# Mutating an antibody Fv against a virion structural protein

The starting design is an antibody Fv whose VH and VL loops sit on a partly helical, acid-rich face of a virion structural protein. Every structure and binding effect described here is predicted by computation, not measured.

Target sequence: MILRQLGSNQTELSLNNGNSIFFSYETPVAGFDAEDGFFKTETYYSKTTSRHINQYFKHVDENDINVVPDEYIVALVNHDVK

Starting design: VH: QVQLQESGPGLVKPSETLSLTCTVSGFSENFHFLHWVRQAPGKGLEWLGVIFFGEVSYYNTPFTSRLTISVDTSKNQFSLKLSSVTAADTAVYYCARSRLSHGFHWGQGTLVTVSS VL: EIVLTQSPDFQSVTPKEKVTITCRASQSVGNRLHWYQQKPDQSPKLLIKHYSTLESGIPSRFSGSGSGTDFTLTINSLEAEDAATYYCQQSYLIPATFGQGTKLEIK

A model of the two together, with the target as the first chain:
């Protein structure tokens, strides 16, 4: 796995299975599922977190981004990191 | 590829609990969404709820107090329990599977009649 | 929840004619709109995924189009076997929701 700083308080974790998890501060809020594509949280956290998510997807068509509950992202993290 | 098969009693008495099981061939713990949907005779499709990999359940609002969805990964099964049934719960019940944001692949359905 | 409204509720059509069925969402669902065919006493069958992508094994006379809130299922040169009820479904948000259905009959 590879941990990459994309900006201030913006971190991407890339996993060997092709999945990626994007963190705003310490919160997993978006990412890429190798089978199902891009995803982001349905939850509003803050204007700053929304800006971080928008920057993460600046080159991605919004129609290609799945909106998911936070529990999906947490489950993905727990499954893939272990 | 992936096949789903519903099983359970076809007749349930009012006020009792409707209990169904779906057997999923090729069951995997990776992020499969497992759904229950029902269709009353002559009516449209009604989404009941979803569970993904035994961890998170979401139920449609009318069913939050009566519905439980659970997974038994050792048997490649997931189940529906709907408590306090009435005649309005008579329907064909389908289990279905999807990937994130993909369409559903359906089981064959099983008719459950709620009658005294 | 996202409400999907189909039009028409019922249509009787001559074989070999073109058929269109519409689905309107109460808010944008992106490309997360799917179409199903359901014949009497059968489970629904996936026809079109992600509004325009034909599922494997589905005849090329079926097609989907649209964007955001307005989607169309088209059957070019209708066949007798296409008599069925058709549903749209969104997978953009939980709870998943279905249109009310469109029953298609052959004259």
């Amino acid at each position: 796995m590879i941990l990459r700083q994309l900006g201030s308080n913006q971190t991407e974790l890339s996993l060997n299975n092709g999945n990626s998890i994007f963190f705003s501060y310490e919160t997993p809020v978006a990412g890429f599922d190798a089978e199902d594509g891009f995803f982001k949280t349905e939850t509003y956290y803050s204007k700053t977190t929304s800006r971080h998510i928008n920057q993460y997807f600046k080159h991605v068509d919004e129609n290609d981004i799945n909106v998911v509950p936070d529990e999906y992202i947490v489950a993905l993290v727990n499954h893939d990191v272990k | 590829q992936v096949q789903l098969q519903e099983s359970g009693p076809g007749l349930v008495k009012p006020s009792e609990t409707l209990s169904l099981t779906c057997t999923v061939s090729g069951f995997s713990e990776n992020f499969h969404f497992l759904h229950w949907v029902r269709q009353a005779p002559g009516k449209g499709l009604e989404w009941l709820g979803v569970i993904f990999f035994g961890e998170v359940s979401y139920y449609n609002t009318p069913f939050t107090s009566r519905l439980t969805i659970s997974v038994d990964t050792s048997k490649n099964q997931f189940s529906l329990k709907l408590s306090s049934v009435t005649a309005a719960d008579t329907a064909v019940y389908y289990c279905a599977r999807s990937r994130l944001s993909h369409g559903f692949h359906w089981g064959q359905g099983t008719l459950v009649t709620v009658s005294s | 929840e996202i409400v999907l409204t189909q039009s028409p509720d019922f249509q009787s059509v001559t074989p070999k004619e073109k058929v269109t069925i519409t689905c309107r969402a109460s808010q944008s669902v992106g490309n997360r709109l799917h179409w199903y065919q359901q014949k009497p006493d059968q489970s629904p069958k996936l026809l079109i995924k992600h509004y325009s992508t034909l599922e494997s094994g589905i005849p090329s006379r079926f097609s989907g189009s649209g964007s955001g809130t307005d989607f169309t299922l088209t059957i070019n040169s209708l066949e007798a076997e296409d008599a069925a009820t058709y549903y749209c479904q969104q997978s953009y948000l939980i709870p998943a929701t279905f249109g009310q259905g469109t029953k298609l009959e052959i004259k």

Numbering is sequential along each chain. Binder residues are labelled VH or VL; unlabelled residues belong to the target.

VH Phe33 and VH Phe52 lie against Tyr72 on a target helix, with VH Val56 and VH Tyr58 at neighbouring Glu71. CDR-H3 spans Glu35, Asp36, Asn66, Val68 and Tyr72. VL Arg32 hydrogen-bonds to Asn66 and the Asn63 backbone, while CDR-L3 covers Val67 and Pro69. This design is the initial running best.

## Trial 1: VH L100I

VH Leu100, in CDR-H3, nestles among Asp36, Asn66, Val68 and Tyr72. With isoleucine there, predicted binding is reduced. The variant cannot be placed reliably on the target, so the cause is uncertain. Since the two residues are isomers, shape is a likelier explanation than size.

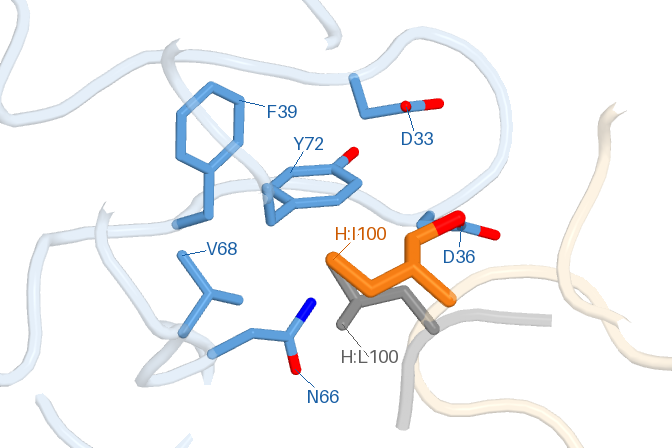
VH L100I near Asp36, Asn66, Val68 and Tyr72, with the old side chain gray, the new one orange and target residues blue. These views use one predicted model apiece and draw its polar contacts as dashes; the text counts only contacts that most of the models share.

## Trial 2: VH L100V / VL G30N

The same leucine becomes valine, and VL Gly30, which grazes Asn63 from CDR-L1, becomes asparagine. Predicted binding is improved, and both mutations enter the running best.

VH Val100 keeps Asp36, Asn66 and Tyr72 but gives up Val68, while VL Asn30 hydrogen-bonds to the Glu62 backbone. The added bond may help, and valine may fit where the larger isoleucine does not, but neither effect is isolated.

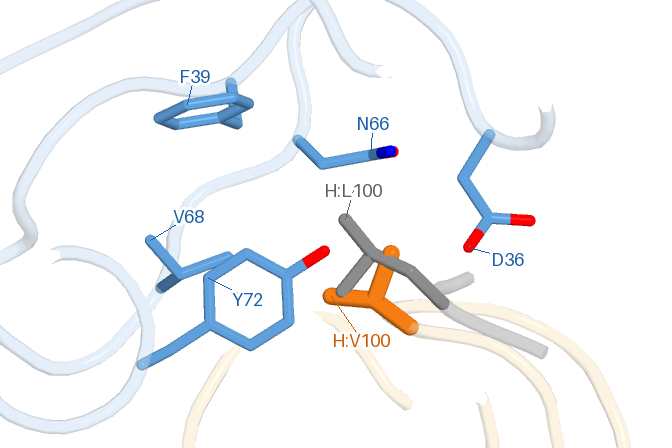
VH L100V with Asp36, Asn66, Val68 and Tyr72.

## Trial 3: VH F52M / VH R99D

VH Phe52 in CDR-H2 rests on Glu71 and Tyr72, and VH Arg99 in CDR-H3 forms salt bridges with Glu35 and Asp36. With methionine and aspartate respectively, the design ranks far lower. No dependable pose emerges. Aspartate probably repels the acidic pair, and losing the aromatic ring may add to the cost.

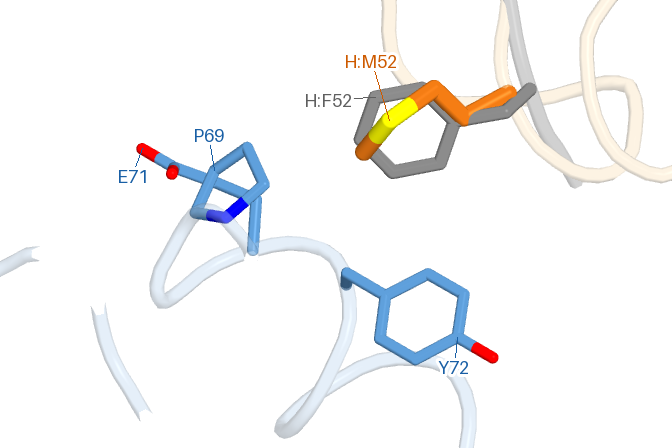
VH F52M laid onto the earlier design's pose, beside Pro69, Glu71 and Tyr72.

## Trial 4: VH R99Y / VH S101N

Tyrosine replaces the salt-bridging VH Arg99, and asparagine replaces VH Ser101, which touches Asn66. The pair is predicted to be damaging.

VH Asn101 retains Asn66 and adds a hydrogen bond to the Val67 backbone, but VH Tyr99 only brushes Glu35 and Asp36, and VL Asn30 loses its bond to Glu62. The new bond apparently cannot repay these losses, including the charge pairing.

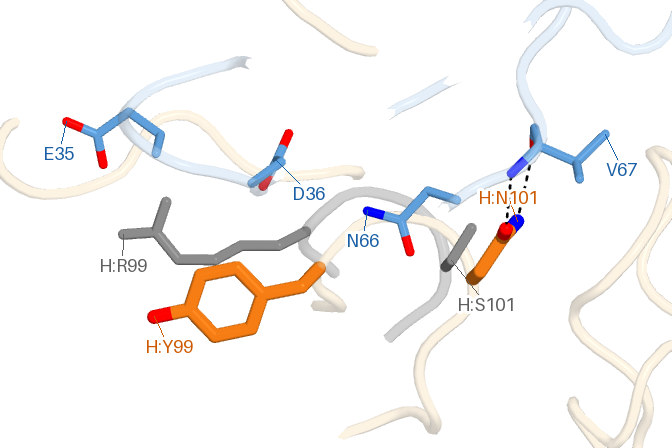
VH R99Y / VH S101N with Glu35, Asp36, Asn66 and Val67.

## Trial 5: VH S101L / VL R32M

Hydrophobic residues replace VH Ser101, against Asn66, and CDR-L1's VL Arg32, bonded to Asn66 and the Asn63 backbone. Predicted binding is greatly reduced, and the complex has no well-defined arrangement. Neither new side chain can donate a hydrogen bond, which probably suits this polar patch poorly.

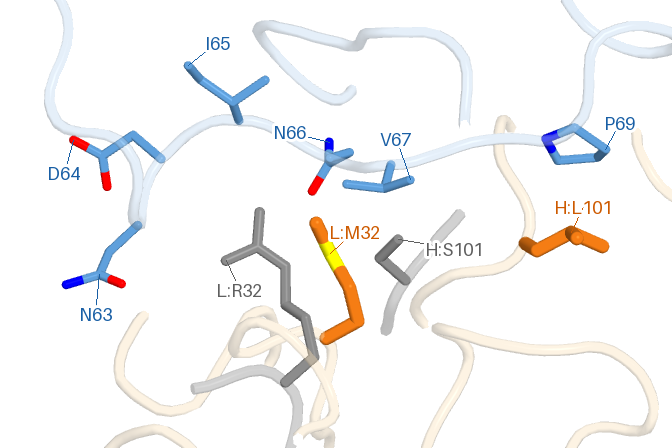
VH S101L / VL R32M beside the target segment from Asn63 to Val67.

## Trial 6: VH Y58A / VL R32K

VH Tyr58 in CDR-H2, which leans on Pro69 and hydrogen-bonds to Glu71, becomes alanine. VL Arg32, at Asn63 and Asn66, becomes lysine. This variant ranks far lower, with its placement unresolved. Alanine removes the ring's packing surface, and lysine keeps the charge without arginine's branched hydrogen-bonding group; either could be responsible.

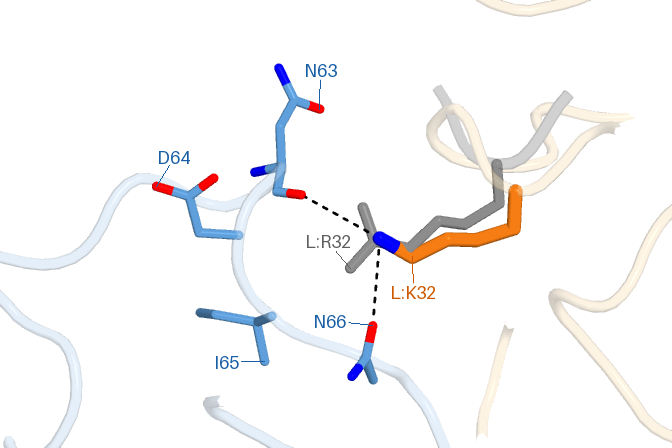
VL R32K with Asn63, Asp64, Ile65 and Asn66.

## Trial 7: VH L34Y / VL R32Q

Tyrosine replaces VH Leu34, a CDR-H1 residue without lasting target contact, while glutamine replaces the hydrogen-bonding VL Arg32. The combination is predicted to be severely damaging and yields no trustworthy pose. Glutamine has less reach and no charge, and tyrosine might disturb its loop, but this trial cannot separate the two.

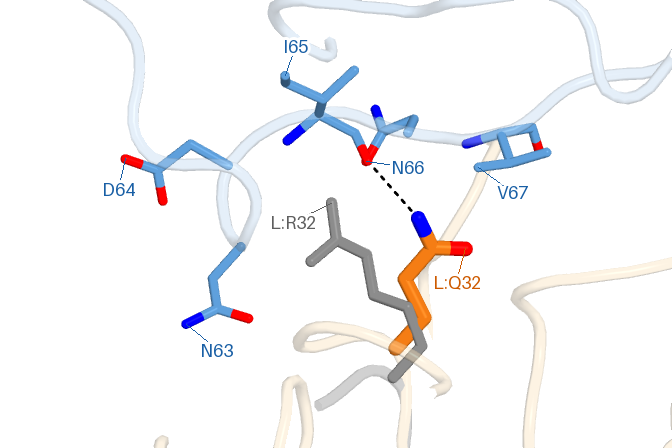
VL R32Q alongside Asn63 through Val67.

## Trial 8: VL Y92E / VL I94V

In CDR-L3, VL Tyr92 covers Val67 and VL Ile94 covers Pro69. When they become glutamate and valine, predicted binding is sharply reduced. The new contacts cannot be assigned with confidence, but a charged residue and a shorter one plausibly cover these nonpolar partners less well.

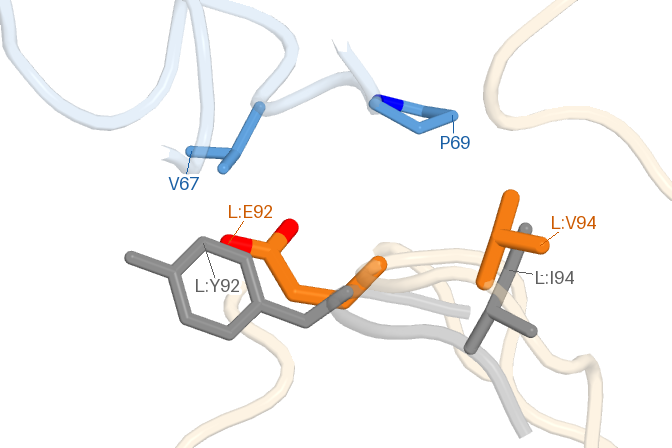
VL Y92E / VL I94V with Val67 and Pro69.

## Trial 9: VH Y58F / VL N31R

VH Tyr58, on Pro69 and bonded to Glu71, loses its hydroxyl. VL Asn31 in CDR-L1, which scarcely reaches Asn63, becomes arginine. The design ranks higher and becomes the running best.

VH Phe58 packs against Pro69 and Glu71, VL Arg31 against Asn63, and VH Asn30 gains packing with His79. The tyrosine's hydrogen bond seems dispensable here, and extra positive charge may suit the acidic surroundings, though the credit cannot be divided.

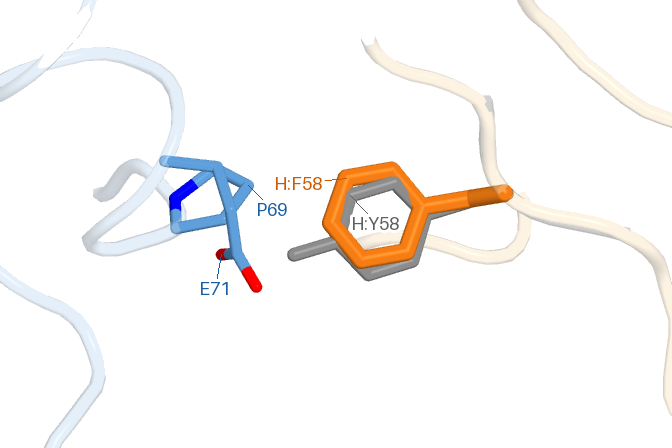
VH Y58F with Pro69 and Glu71.

## Trial 10: VH F33L

VH Phe33 in CDR-H1, lying against Tyr72, becomes leucine. This mutation is predicted to be advantageous and is carried forward.

VH Leu33 still meets Tyr72, and adjacent VH His32 now packs against Glu35 and hydrogen-bonds to Glu35 and Asp36. In exchange, VH Asn30 loses its packing with His79, VH Arg99 its packing with Asp36, and VL Asn30 its bond to Glu62. The smaller side chain may let CDR-H1 settle toward the acidic pair.

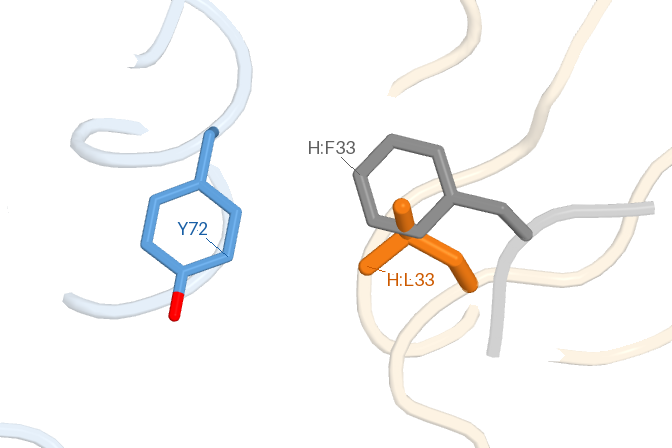
VH F33L beside Tyr72.

## Trial 11: VL R32Q

Glutamine replaces VL Arg32, the partner of Asn66 and the Asn63 backbone, with no accompanying mutation. Predicted binding is greatly reduced, and no reliable pose is found. This substitution alone is therefore enough for a large loss, suggesting that the site needs arginine's reach, charge or geometry beyond simple polarity.

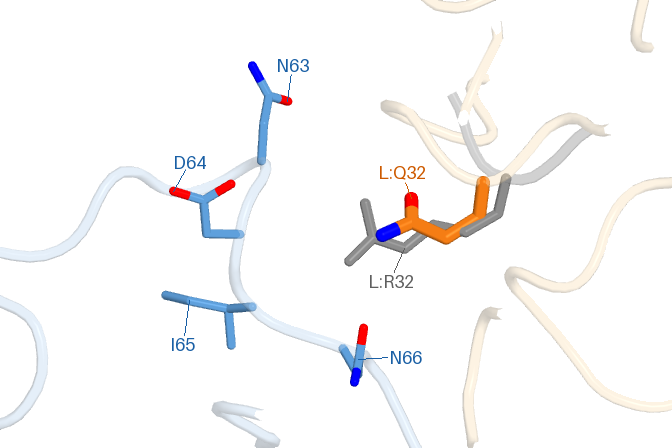
VL R32Q with Asn63, Asp64, Ile65 and Asn66.

## Trial 12: VH F58D / VL I94L

VH Phe58, now resting on Glu71, becomes aspartate, and VL Ile94, on Pro69, becomes leucine. The variant ranks lower than the running best. VL Leu94 maintains the Pro69 contact, whereas VH Asp58 brings a negative charge close to Glu71. Repulsion is a likely contributor, although it is not tested separately.

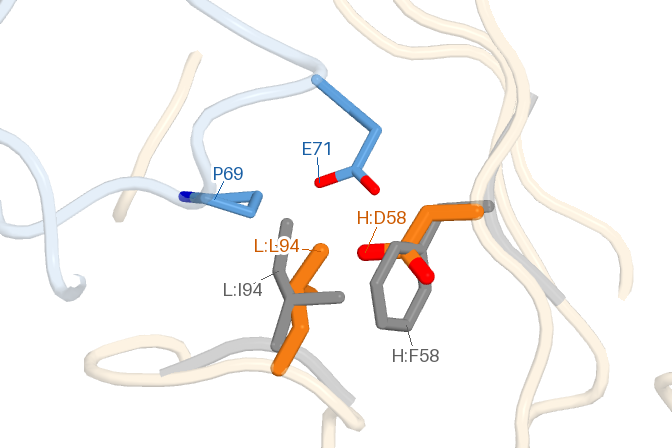
VH F58D / VL I94L with Pro69 and Glu71.

## Trial 13: VH N30G / VH E55D

VH Asn30 in CDR-H1 skims Glu35, while VH Glu55 in CDR-H2 lies along Ala75, Asn78 and His79. Changing them to glycine and aspartate is predicted to be strongly damaging.

Neither new residue holds a target contact, and VH His32 releases Glu35 and Asp36. VH Arg99 regains packing with Asp36 and VL Asn30 bonds to the Glu62 and Ile65 backbones, without compensating. Aspartate may be too short to reach the helix, and glycine may loosen CDR-H1.

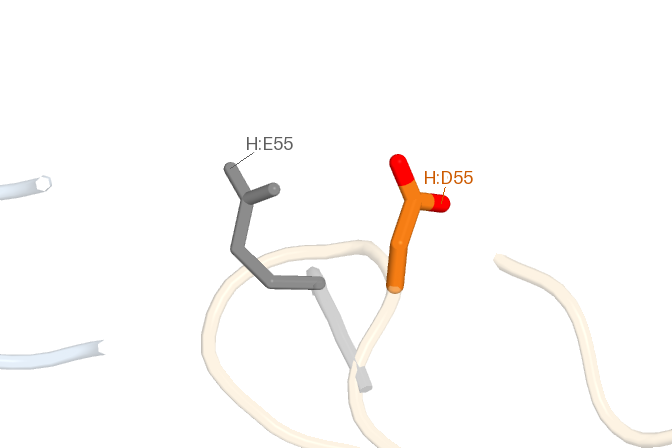
VH E55D, with the old binder laid onto the new pose and no target residue close enough to draw.

## Trial 14: VH H32Y / VL R32Q

Tyrosine replaces VH His32, bonded to Glu35 and Asp36, and glutamine replaces VL Arg32, bonded to Asn63 and Asn66. The design ranks far lower and lacks a credible pose. Because VL R32Q is so costly alone, little can be inferred about the tyrosine.

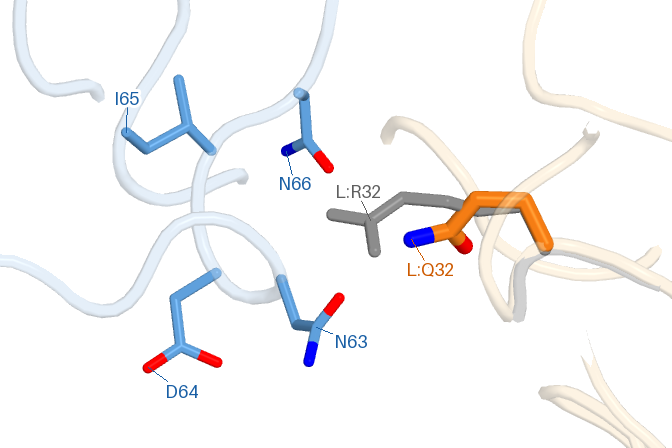
VL R32Q laid onto the earlier design's pose, near Asn63 through Asn66.

## Trial 15: VH N30G / VH V56I

VH Asn30, at the edge of Glu35, becomes glycine. VH Val56 in CDR-H2, seated on Glu71, Val74 and Ala75, becomes isoleucine. Predicted binding is much reduced.

VH Ile56 keeps only Glu71, perhaps because it is too bulky. As in trial 13, VH His32 leaves the acidic pair while VL Asn30 bonds to the Glu62 and Ile65 backbones. The repeated pattern points toward the shared glycine without proving it responsible.

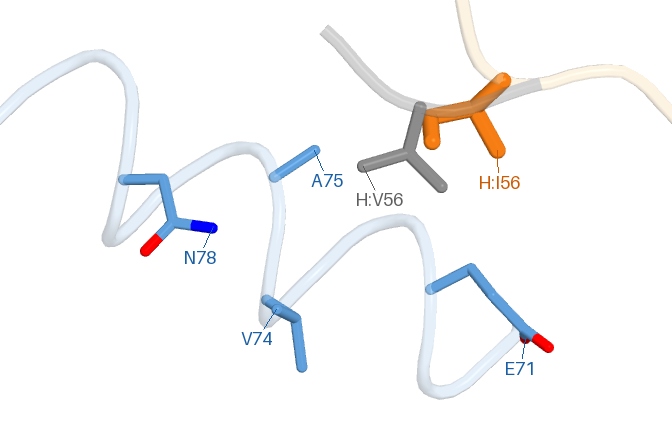
VH V56I with Glu71, Val74, Ala75 and Asn78.

## Trial 16: VH G103M / VL R32Q

Methionine replaces VH Gly103, which has no persistent target contact in CDR-H3, and glutamine replaces VL Arg32 at Asn63 and Asn66. Together they are predicted to be highly damaging.

The binder shifts: VL Gln32 merely packs against Asn66, VH Met103 grazes Asp36, and VH His32 loses the acidic pair. VH Phe31 gains Ala75 and His79, and VH Arg99 forms a salt bridge with Asp33, but these apparently cannot offset the losses.

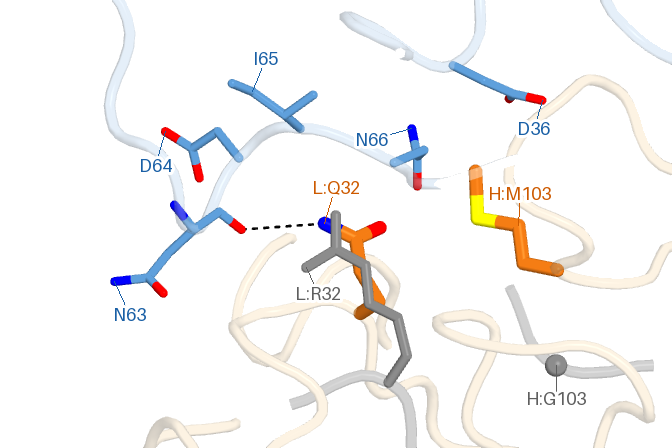
VH G103M / VL R32Q with Asp36 and Asn63 through Asn66.

## Trial 17: VH F53M / VL L93V

VH Phe53 in CDR-H2 spreads over Tyr72, Ala75, Leu76 and His79, and VL Leu93 in CDR-L3 touches Val67. With methionine and valine respectively, the design ranks far lower.

VH Met53 retains only Leu76 and His79, and VL Val93 no longer holds Val67. VH Phe52 also loses Pro69, and VH Glu55 loses Ala75 and Asn78. Thinner packing on both helix and strand probably explains the decline.

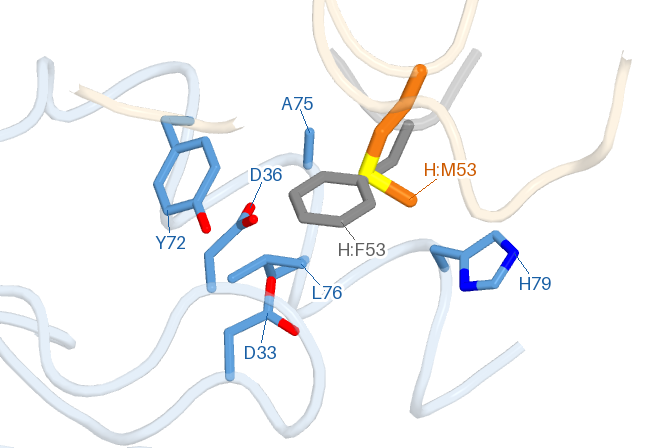
VH F53M with Tyr72, Ala75, Leu76 and His79.

## The resulting design

The overall best is the design from trial 10, carrying VH F33L/Y58F/L100V and VL G30N/N31R. It ranks far higher than the start, and its interface is modelled with confidence.

Final design: VH: QVQLQESGPGLVKPSETLSLTCTVSGFSENFHLLHWVRQAPGKGLEWLGVIFFGEVSFYNTPFTSRLTISVDTSKNQFSLKLSSVTAADTAVYYCARSRVSHGFHWGQGTLVTVSS VL: EIVLTQSPDFQSVTPKEKVTITCRASQSVNRRLHWYQQKPDQSPKLLIKHYSTLESGIPSRFSGSGSGTDFTLTINSLEAEDAATYYCQQSYLIPATFGQGTKLEIK

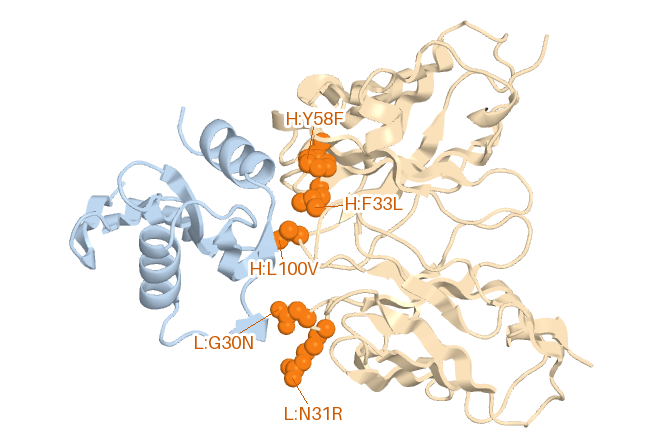
The whole final complex, with the target pale blue, the binder pale orange and side chains that differ from the start as orange spheres.

## What this target wants from a binder

At Asn63 and Asn66, the predictions favor arginine at VL 32, the most clearly supported preference, with a small polar residue at VH 101. Asparagine at VL 30 and arginine at VL 31 accompany gains, though only in paired mutations. Facing Glu35 and Asp36, they favor hydrogen-bond donors and positive charge, supplied by VH His32 and VH Arg99.

Around Tyr72 and its helix, the predictions favor closely fitted packing: leucine at VH 33, valine at VH 56 and VH 100, phenylalanine at VH 52, VH 53 and VH 58, and glutamate's length at VH 55. VL Tyr92, VL Leu93 and VL Ile94 supply large, mostly nonpolar surfaces for Val67 and Pro69.

Most of these preferences rest on paired mutations and remain inferences. Within that limit, the predictions argue against replacing VL Arg32, putting acids at VH 58 or VH 99, using isoleucine at VH 100 or glycine at VH 30, and trimming the CDR-H2 and CDR-L3 side chains that now cover the helix and strand.